# Mutating a nanobody against a DUF4102 protein

The target was a DUF4102 domain-containing protein from Pseudomonadota.

Target sequence: MPLKDVEIKAAKPGAKPLRMFDGGGMYLEVMPDEAKYWRLKYRYAGKEKRLAFGVYPEVSLKAARELRDKARELLRQGVDPGEHRKTVKTA

Starting nanobody, numbered sequentially along the chain: EVQLVESGGGLVQPGRSLTLSCAASGFTSFLYRIGWYRQAPGKQRELVAAIIASSTRYADSVKGRFTISRDNAKNSIYLQMNSLRPEDTALYYCAATLIGYPDEAYWGQGTQVTVSS

Computed backbone of the complex, before any changes:
């Protein structure tokens, strides 16, 4: 089920990080100190990988979904969205 | 090679407007946090505005006066500065940071904005 902002704002972590999933491999990781990190779990070339999309609320739920959708589009094209040098050297 | 080139700086009277541009070359990436920073003489460099995808953030001192925007087709980032004040006088830098890799930042050389009568 997709996340809502009210759920994110109300989230209270325990002693261990809490993962709140929005779908498509994206989740918000709520740390014990209440820091909230956007992450994308995906597979590429047979390997499980994770990509960081930044910190809530600097990166809003809407912005995180946009990043996820673009990353998933690259995956459909056979491109690793986490490949730093390819993303940096597209020119 | 990643390059950022700022333009649009100059001398303007208080209360006037100025638009800064940052032309990016050597990359096209949705994974960059792009920001405008400024440094006045004798002061620390500070964030003015940042944009990640559609998410924007502003320093309190410029909220309501400055607007950051991005044109992905032109690979450019803009800072619209309205109602300029003398305390906005500074060297303005465009910077790009790859999200998730905070130690990797690319900086422009800066464009001077001077707000004076």
């Amino acid at each position: 089920m997709p996340l809502k902002d009210v759920e994110i704002k109300a989230a209270k972590p325990g002693a261990k990080p809490l993962r709140m999933f929005d779908g498509g491999g994206m989740y918000l990781e709520v740390m014990p100190d209440e820091a909230k990190y956007w992450r994308l779990k995906y597979r590429y070339a047979g390997k499980e990988k994770r990509l960081a999309f930044g910190v809530y609320p600097e990166v809003s739920l809407k912005a995180a979904r946009e990043l996820r959708d673009k990353a998933r589009e690259l995956l459909r094209q056979g491109v690793d969205p986490g490949e730093h040098r390819k993303t940096v050297k597209t020119a | 090679e990643v390059q950022l080139v700022e333009s649009g700086g100059g001398l303007v009277q208080p209360g006037r407007s100025l638009t800064l541009s940052c032309a990016a070359s050597g990359f096209t990436s949705f994974l960059y946090r792009i920001g405008w920073y400024r440094q006045a003489p004798g002061k620390q460099r500070e964030l003015v505005a940042a944009i990640i995808a559609s998410s924007t953030r502003y320093a309190d001192s410029v909220k309501g006066r400055f607007t950051i925007s991005r044109d992905n087709a032109k690979n450019s980032i803009y800072l619209q500065m309205n109602s300029l004040r003398p305390e906005d006088t500074a060297l303005y830098y465009c910077a790009a940071t790859l999200i998730g890799y905070p130690d990797e930042a690319y900086w422009g050389q800066g464009t001077q904005v001077t707000v004076s009568s």

All structures and binding changes described here came from computer predictions, not from laboratory measurements.

## Trial 1: L31V, R57H and G100R

Together, L31V in CDR1, R57H in CDR2 and G100R in CDR3 were expected to reduce affinity. Neither this variant nor the starting nanobody could be placed reliably on the target, so contacts offered no explanation. The starting sequence remained the template, the design on which further mutations were made.

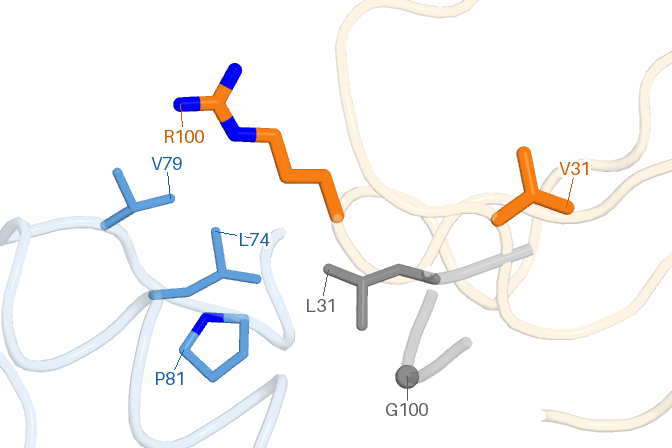
L31V and G100R near target L74, V79 and P81, with the old binder overlaid on the new pose (old side chains gray, new ones orange, target residues blue). Each close-up shows one of several predicted models, with close polar atoms joined by dashes; a bond that most other predictions lack is treated as absent in the text.

## Trial 2: S55G, R57K and E104H

Combining S55G and R57K in CDR2 with E104H in CDR3 was also expected to reduce affinity. The binding mode stayed uncertain, and the loss could not be traced to any one mutation. All three were dropped.

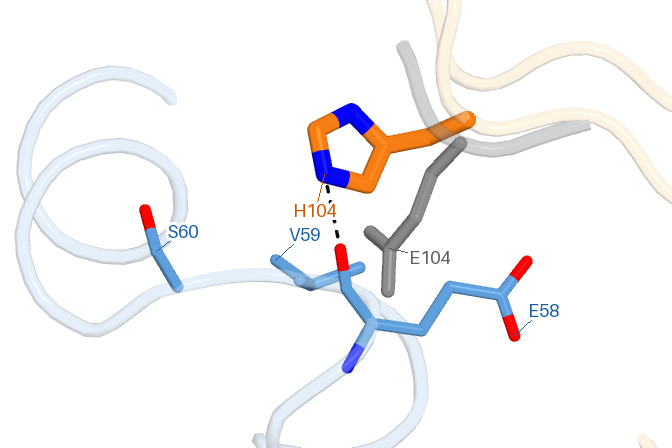
E104H near target E58, V59 and S60, with the old binder overlaid on the new pose.

## Trial 3: G26F and A53K

Predicted affinity fell with G26F in CDR1 and A53K in CDR2. Both put large side chains in place of very small residues, but without a dependable structure of the complex, it was unclear whether size mattered. The template did not change.

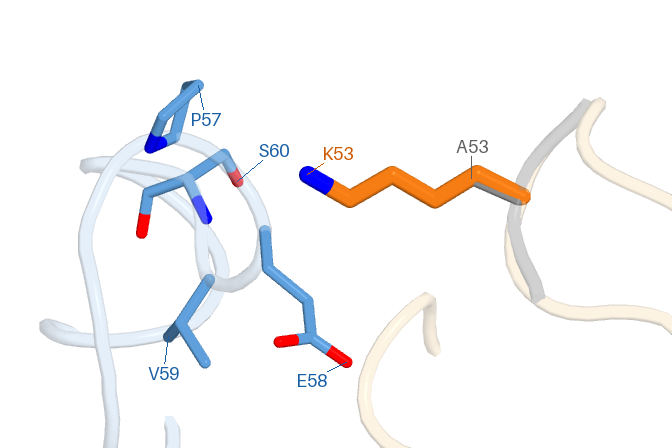
A53K near target P57, E58, V59 and S60, with the old binder overlaid on the new pose.

## Trial 4: L98F

The single CDR3 mutation L98F was expected to enhance affinity greatly. The nanobody now took up a credible position, with F98 resting against the target's strand residue L51 and loop residues G82 and H84.

Leucine and phenylalanine are both hydrophobic, so the gain probably came from shape. A broad, flat ring may bridge a leucine, a glycine backbone and a histidine better than a smaller, branched side chain. This variant became the template.

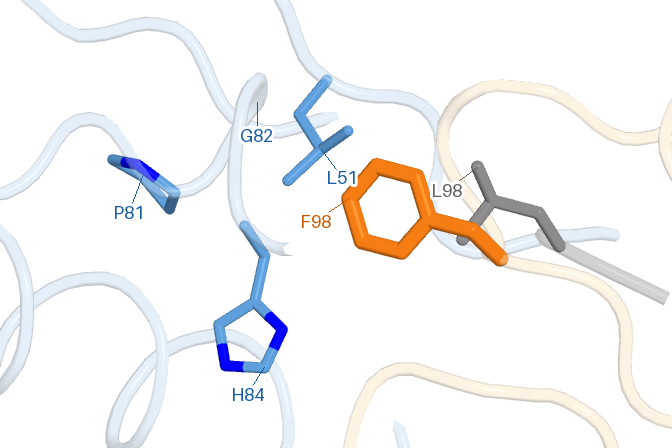
L98F with target L51, P81, G82 and H84.

## Trial 5: R57Q

R57Q in CDR2 was expected to leave affinity about the same. R57 had formed a salt bridge with target E58, whereas the neutral glutamine only grazed that residue. The charge pair apparently added little, as often happens where water competes for both partners. The template kept R57.

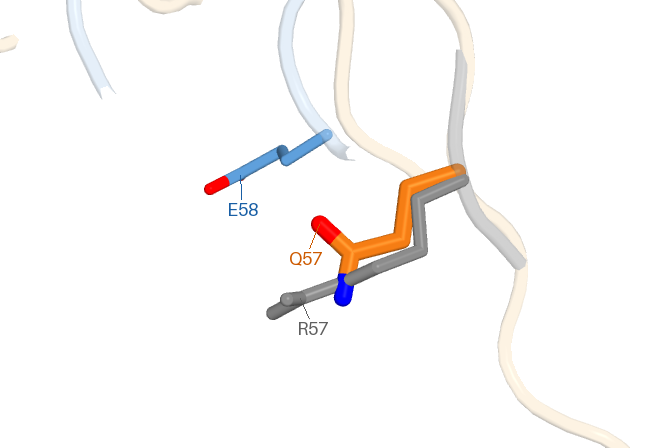
R57Q with target E58.

## Trial 6: S54A

Removing a CDR2 hydroxyl through S54A was expected to reduce affinity. S54 had hydrogen-bonded to the target's helix residue E66 through both its backbone and its side chain. Alanine preserved the backbone bond and leaned on target K62, but that contact seemingly could not replace the bond between hydroxyl and carboxylate. S54 stayed.

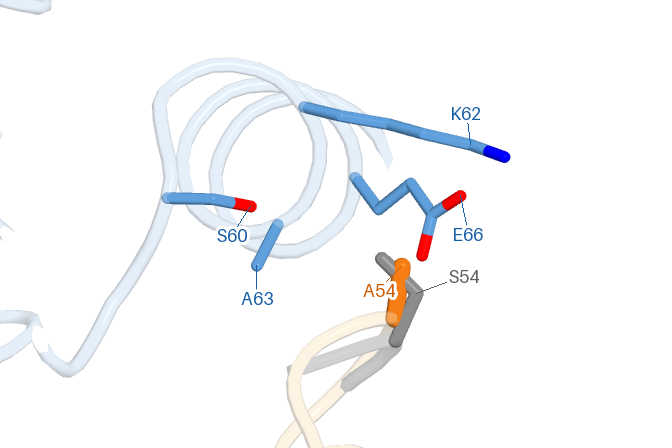
S54A with target S60, K62, A63 and E66.

## Trial 7: Y32Q

In CDR1, Y32Q was expected to reduce affinity. The tyrosine had only brushed target H84 and R85, while glutamine hydrogen-bonded to the backbone of target F53 and lay against L67.

However, the nanobody also shifted. Its F30 left target E66, L67 and K70 for L74 and H84, and its I52 met target E58. The new hydrogen bond may have come at the price of a poorer overall fit, and the mutation was discarded.

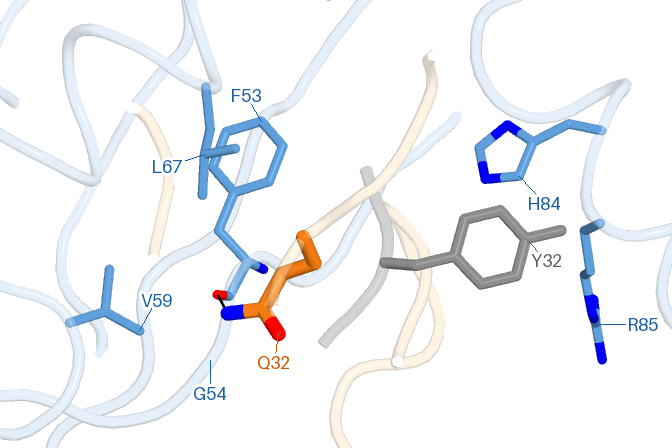
Y32Q with target residues including F53, L67, H84 and R85.

## Trial 8: S55H, F98Y and G100D

S55H in CDR2, with F98Y and G100D in CDR3, was expected to reduce affinity sharply. In the template, S55 had hydrogen-bonded to the backbone of target E58 and S60 and to the S60 side chain. F98 had covered target L51, G82 and H84, and G100 had lightly touched L51 and A52.

The variant had no reliable placement and was dropped. Crowding at 55, a poorly accommodated hydroxyl at 98 or a new charge at 100 could each have contributed.

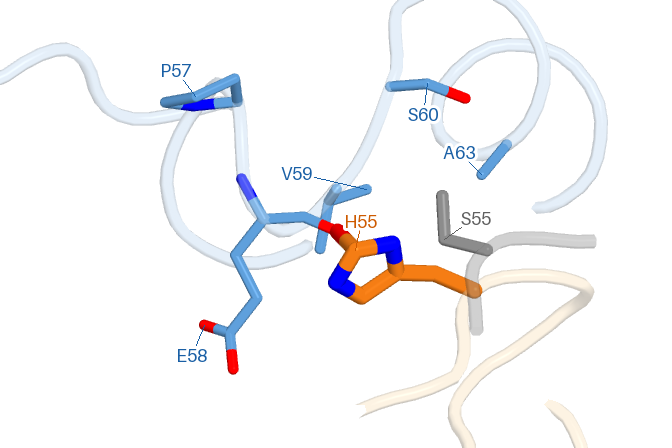
S55H with target P57, E58, V59, S60 and A63.

## Trial 9: F30L

Little change in affinity was expected from F30L in CDR1. Phenylalanine had stretched across target E66, L67 and K70, while leucine reached only K70. A smaller hydrophobic side chain thus seemed adequate on this helix, but it offered no advantage, so the template retained F30.

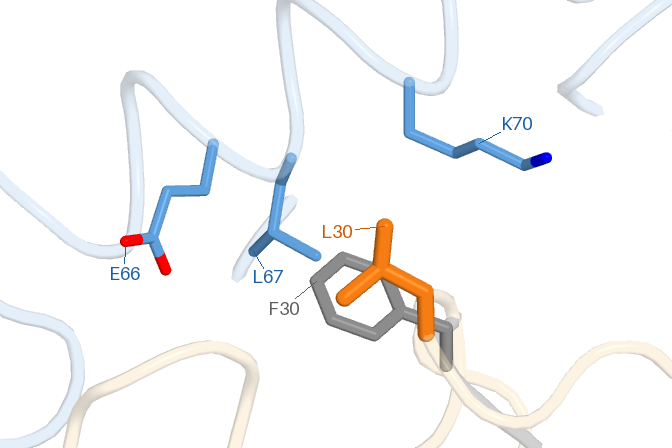
F30L with target E66, L67 and K70.

## Trial 10: F30L and Y32H

Pairing F30L with Y32H in CDR1 was expected to reduce affinity greatly. The template's F30 had lain along the target helix and its Y32 had skimmed H84 and R85, but the variant could not be positioned with confidence.

Since F30L alone had been tolerated, the likely cause was Y32H or its combination with F30L. As with glutamine, a smaller polar residue at 32 appeared unhelpful. Neither mutation was kept.

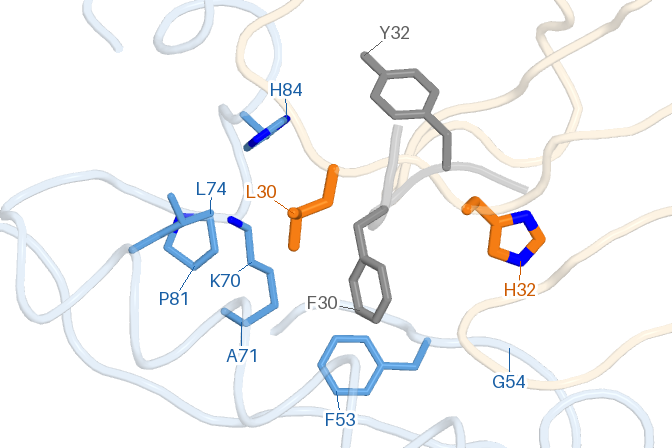
F30L and Y32H overlaid on the template's pose, with target residues including F53, K70, L74 and H84.

## Trial 11: S55Y

A large reduction in affinity was predicted for S55Y in CDR2. Serine had made close hydrogen bonds to the target loop at E58 and S60, and with tyrosine there was no longer a well-defined binding mode. Both residues carry a hydroxyl, but tyrosine holds it at the far end of a ring that was probably too bulky here. The template was unchanged.

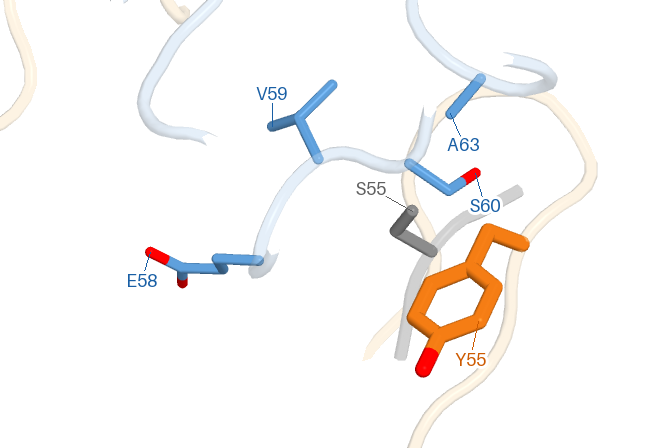
S55Y with target E58, V59, S60 and A63.

## Trial 12: F27V, Y32F and S55D

F27V and Y32F in CDR1, together with S55D in CDR2, were expected to enhance affinity. D55 lost serine's bond to the target E58 backbone, but still hydrogen-bonded to the backbone and side chain of S60 and added contact with A63. Aspartate is short and a good hydrogen-bond acceptor, which plausibly suited this loop.

Position 27 traded a glancing contact with target V88 for one with H84, and F32 had no consistent partner. Although D55 had the clearest contacts, the gain could only be assigned to the set. All three mutations entered the template.

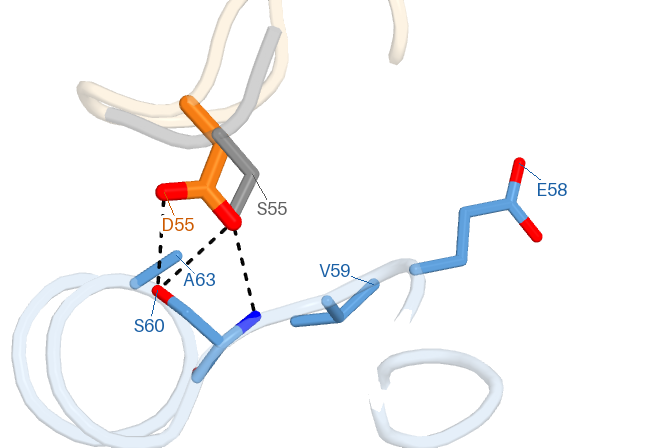
S55D with target E58, V59, S60 and A63.

## Trial 13: G26Y, L31D and G100Q

G26Y and L31D in CDR1, plus G100Q in CDR3, were expected to reduce affinity substantially. L31 had nestled against target K70 and L74, whereas D31 formed a salt bridge with R85 and touched V88. Q100 lay against target L51 and R85, and position 26 made no lasting contact before or after.

The nanobody moved as well. Its I52 switched from target L67 to A63, its A53 lost both of those residues, and its F98 picked up K89. The new contacts apparently failed to make up for the hydrophobic packing lost along the helix, and the set was dropped.

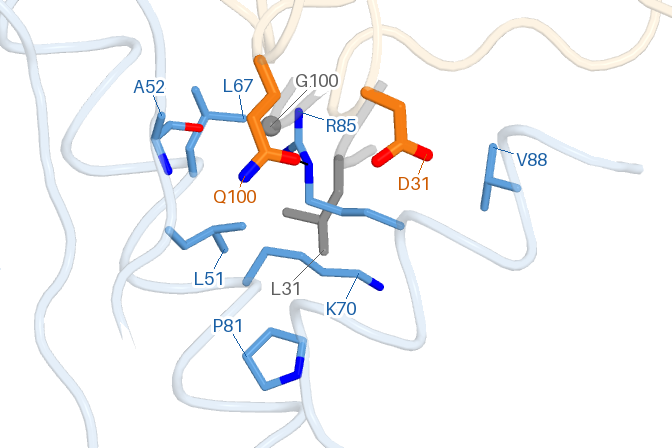
L31D and G100Q with target residues including L51, K70, R85 and V88.

## Trial 14: I34M and Y101K

Enhanced affinity was expected from I34M in CDR1 combined with Y101K in CDR3. Position 34 had no stable target contact in either form, and position 101 merely exchanged a faint contact with target G82 for one with H84.

Elsewhere, the nanobody's Y106 gained a hydrogen bond to target R85. The benefit may therefore have been indirect, through a small adjustment of CDR3, though neither mutation was tested alone. Both were carried into the template.

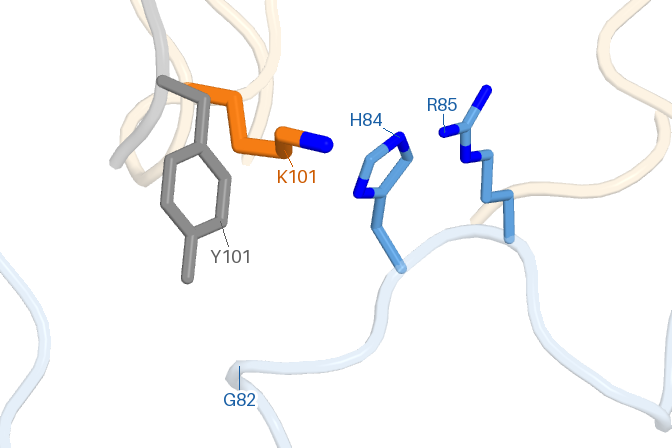
Y101K with target G82, H84 and R85.

## Trial 15: D55F and Y106W

D55F in CDR2 and Y106W in CDR3 were expected to reduce affinity steeply, and the variant lacked a trustworthy pose. Phenylalanine could not reproduce the side-chain hydrogen bonds of D55 to target S60, and tryptophan lacked the hydroxyl that probably linked Y106 to target H84 and R85. Either loss could have mattered, and neither mutation was retained.

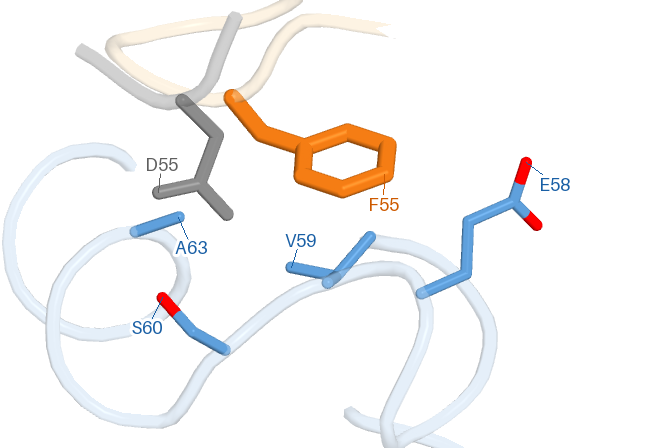
D55F with target E58, V59, S60 and A63.

## Trial 16: D55P

On its own, D55P in CDR2 was expected to reduce affinity greatly. Aspartate had engaged target S60 and A63, while the proline variant found no convincing position. Proline has no polar side-chain group and restricts the backbone, so it may have both removed hydrogen bonds and distorted the turn. D55 stayed.

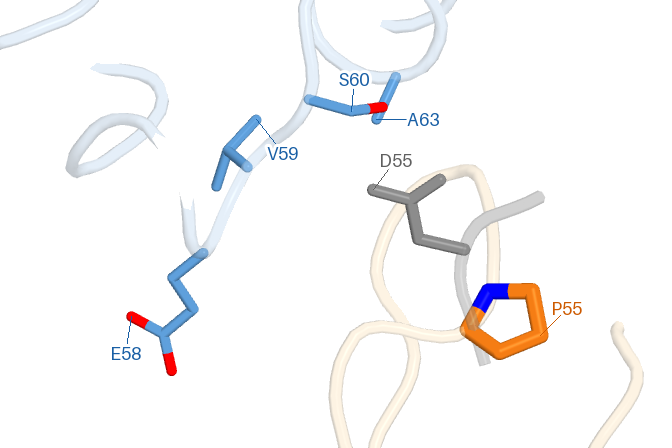
D55P with target E58, V59, S60 and A63.

## The final design

The best design came from trial 14 and carried F27V, Y32F, I34M, S55D, L98F and Y101K. It was expected to bind far better than the starting nanobody, although its interface was predicted with only moderate confidence.

Final sequence: EVQLVESGGGLVQPGRSLTLSCAASGVTSFLFRMGWYRQAPGKQRELVAAIIASDTRYADSVKGRFTISRDNAKNSIYLQMNSLRPEDTALYYCAATFIGKPDEAYWGQGTQVTVSS

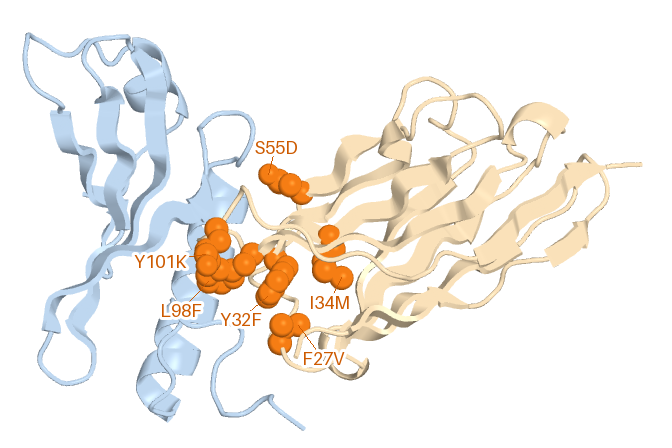
The final complex, with the target pale blue, the nanobody pale orange and side chains that differ from the start as orange spheres.

## What this target wants from a binder

The predictions favored phenylalanine at binder position 98, against target L51, G82 and H84, the only gain traced to a single mutation. Other hydrophobic residues extended the interface: F30, L31 and the small A53 lined the target helix from A63 to L74, and I99 met target F53 and L67. Position 30 tolerated leucine alone. Position 32 did best with tyrosine or phenylalanine, the latter resting on target H84 in the final design.

In CDR2, the predictions favored short hydrogen-bonding side chains: serine at 54 for target E66, and serine or aspartate at 55 for target S60. Other polar contacts included the hydrogen bonds from Y106 to target H84 and R85, and a salt bridge from R33, which was never mutated, to target E58. The R57 salt bridge appeared dispensable.

The clearest things to avoid, by these predictions, were a bulky ring or proline at 55, loss of the hydroxyl at 54, and a smaller polar residue at 32. Aspartate at 31 and replacements for G100 also fared poorly, though only ever alongside other mutations.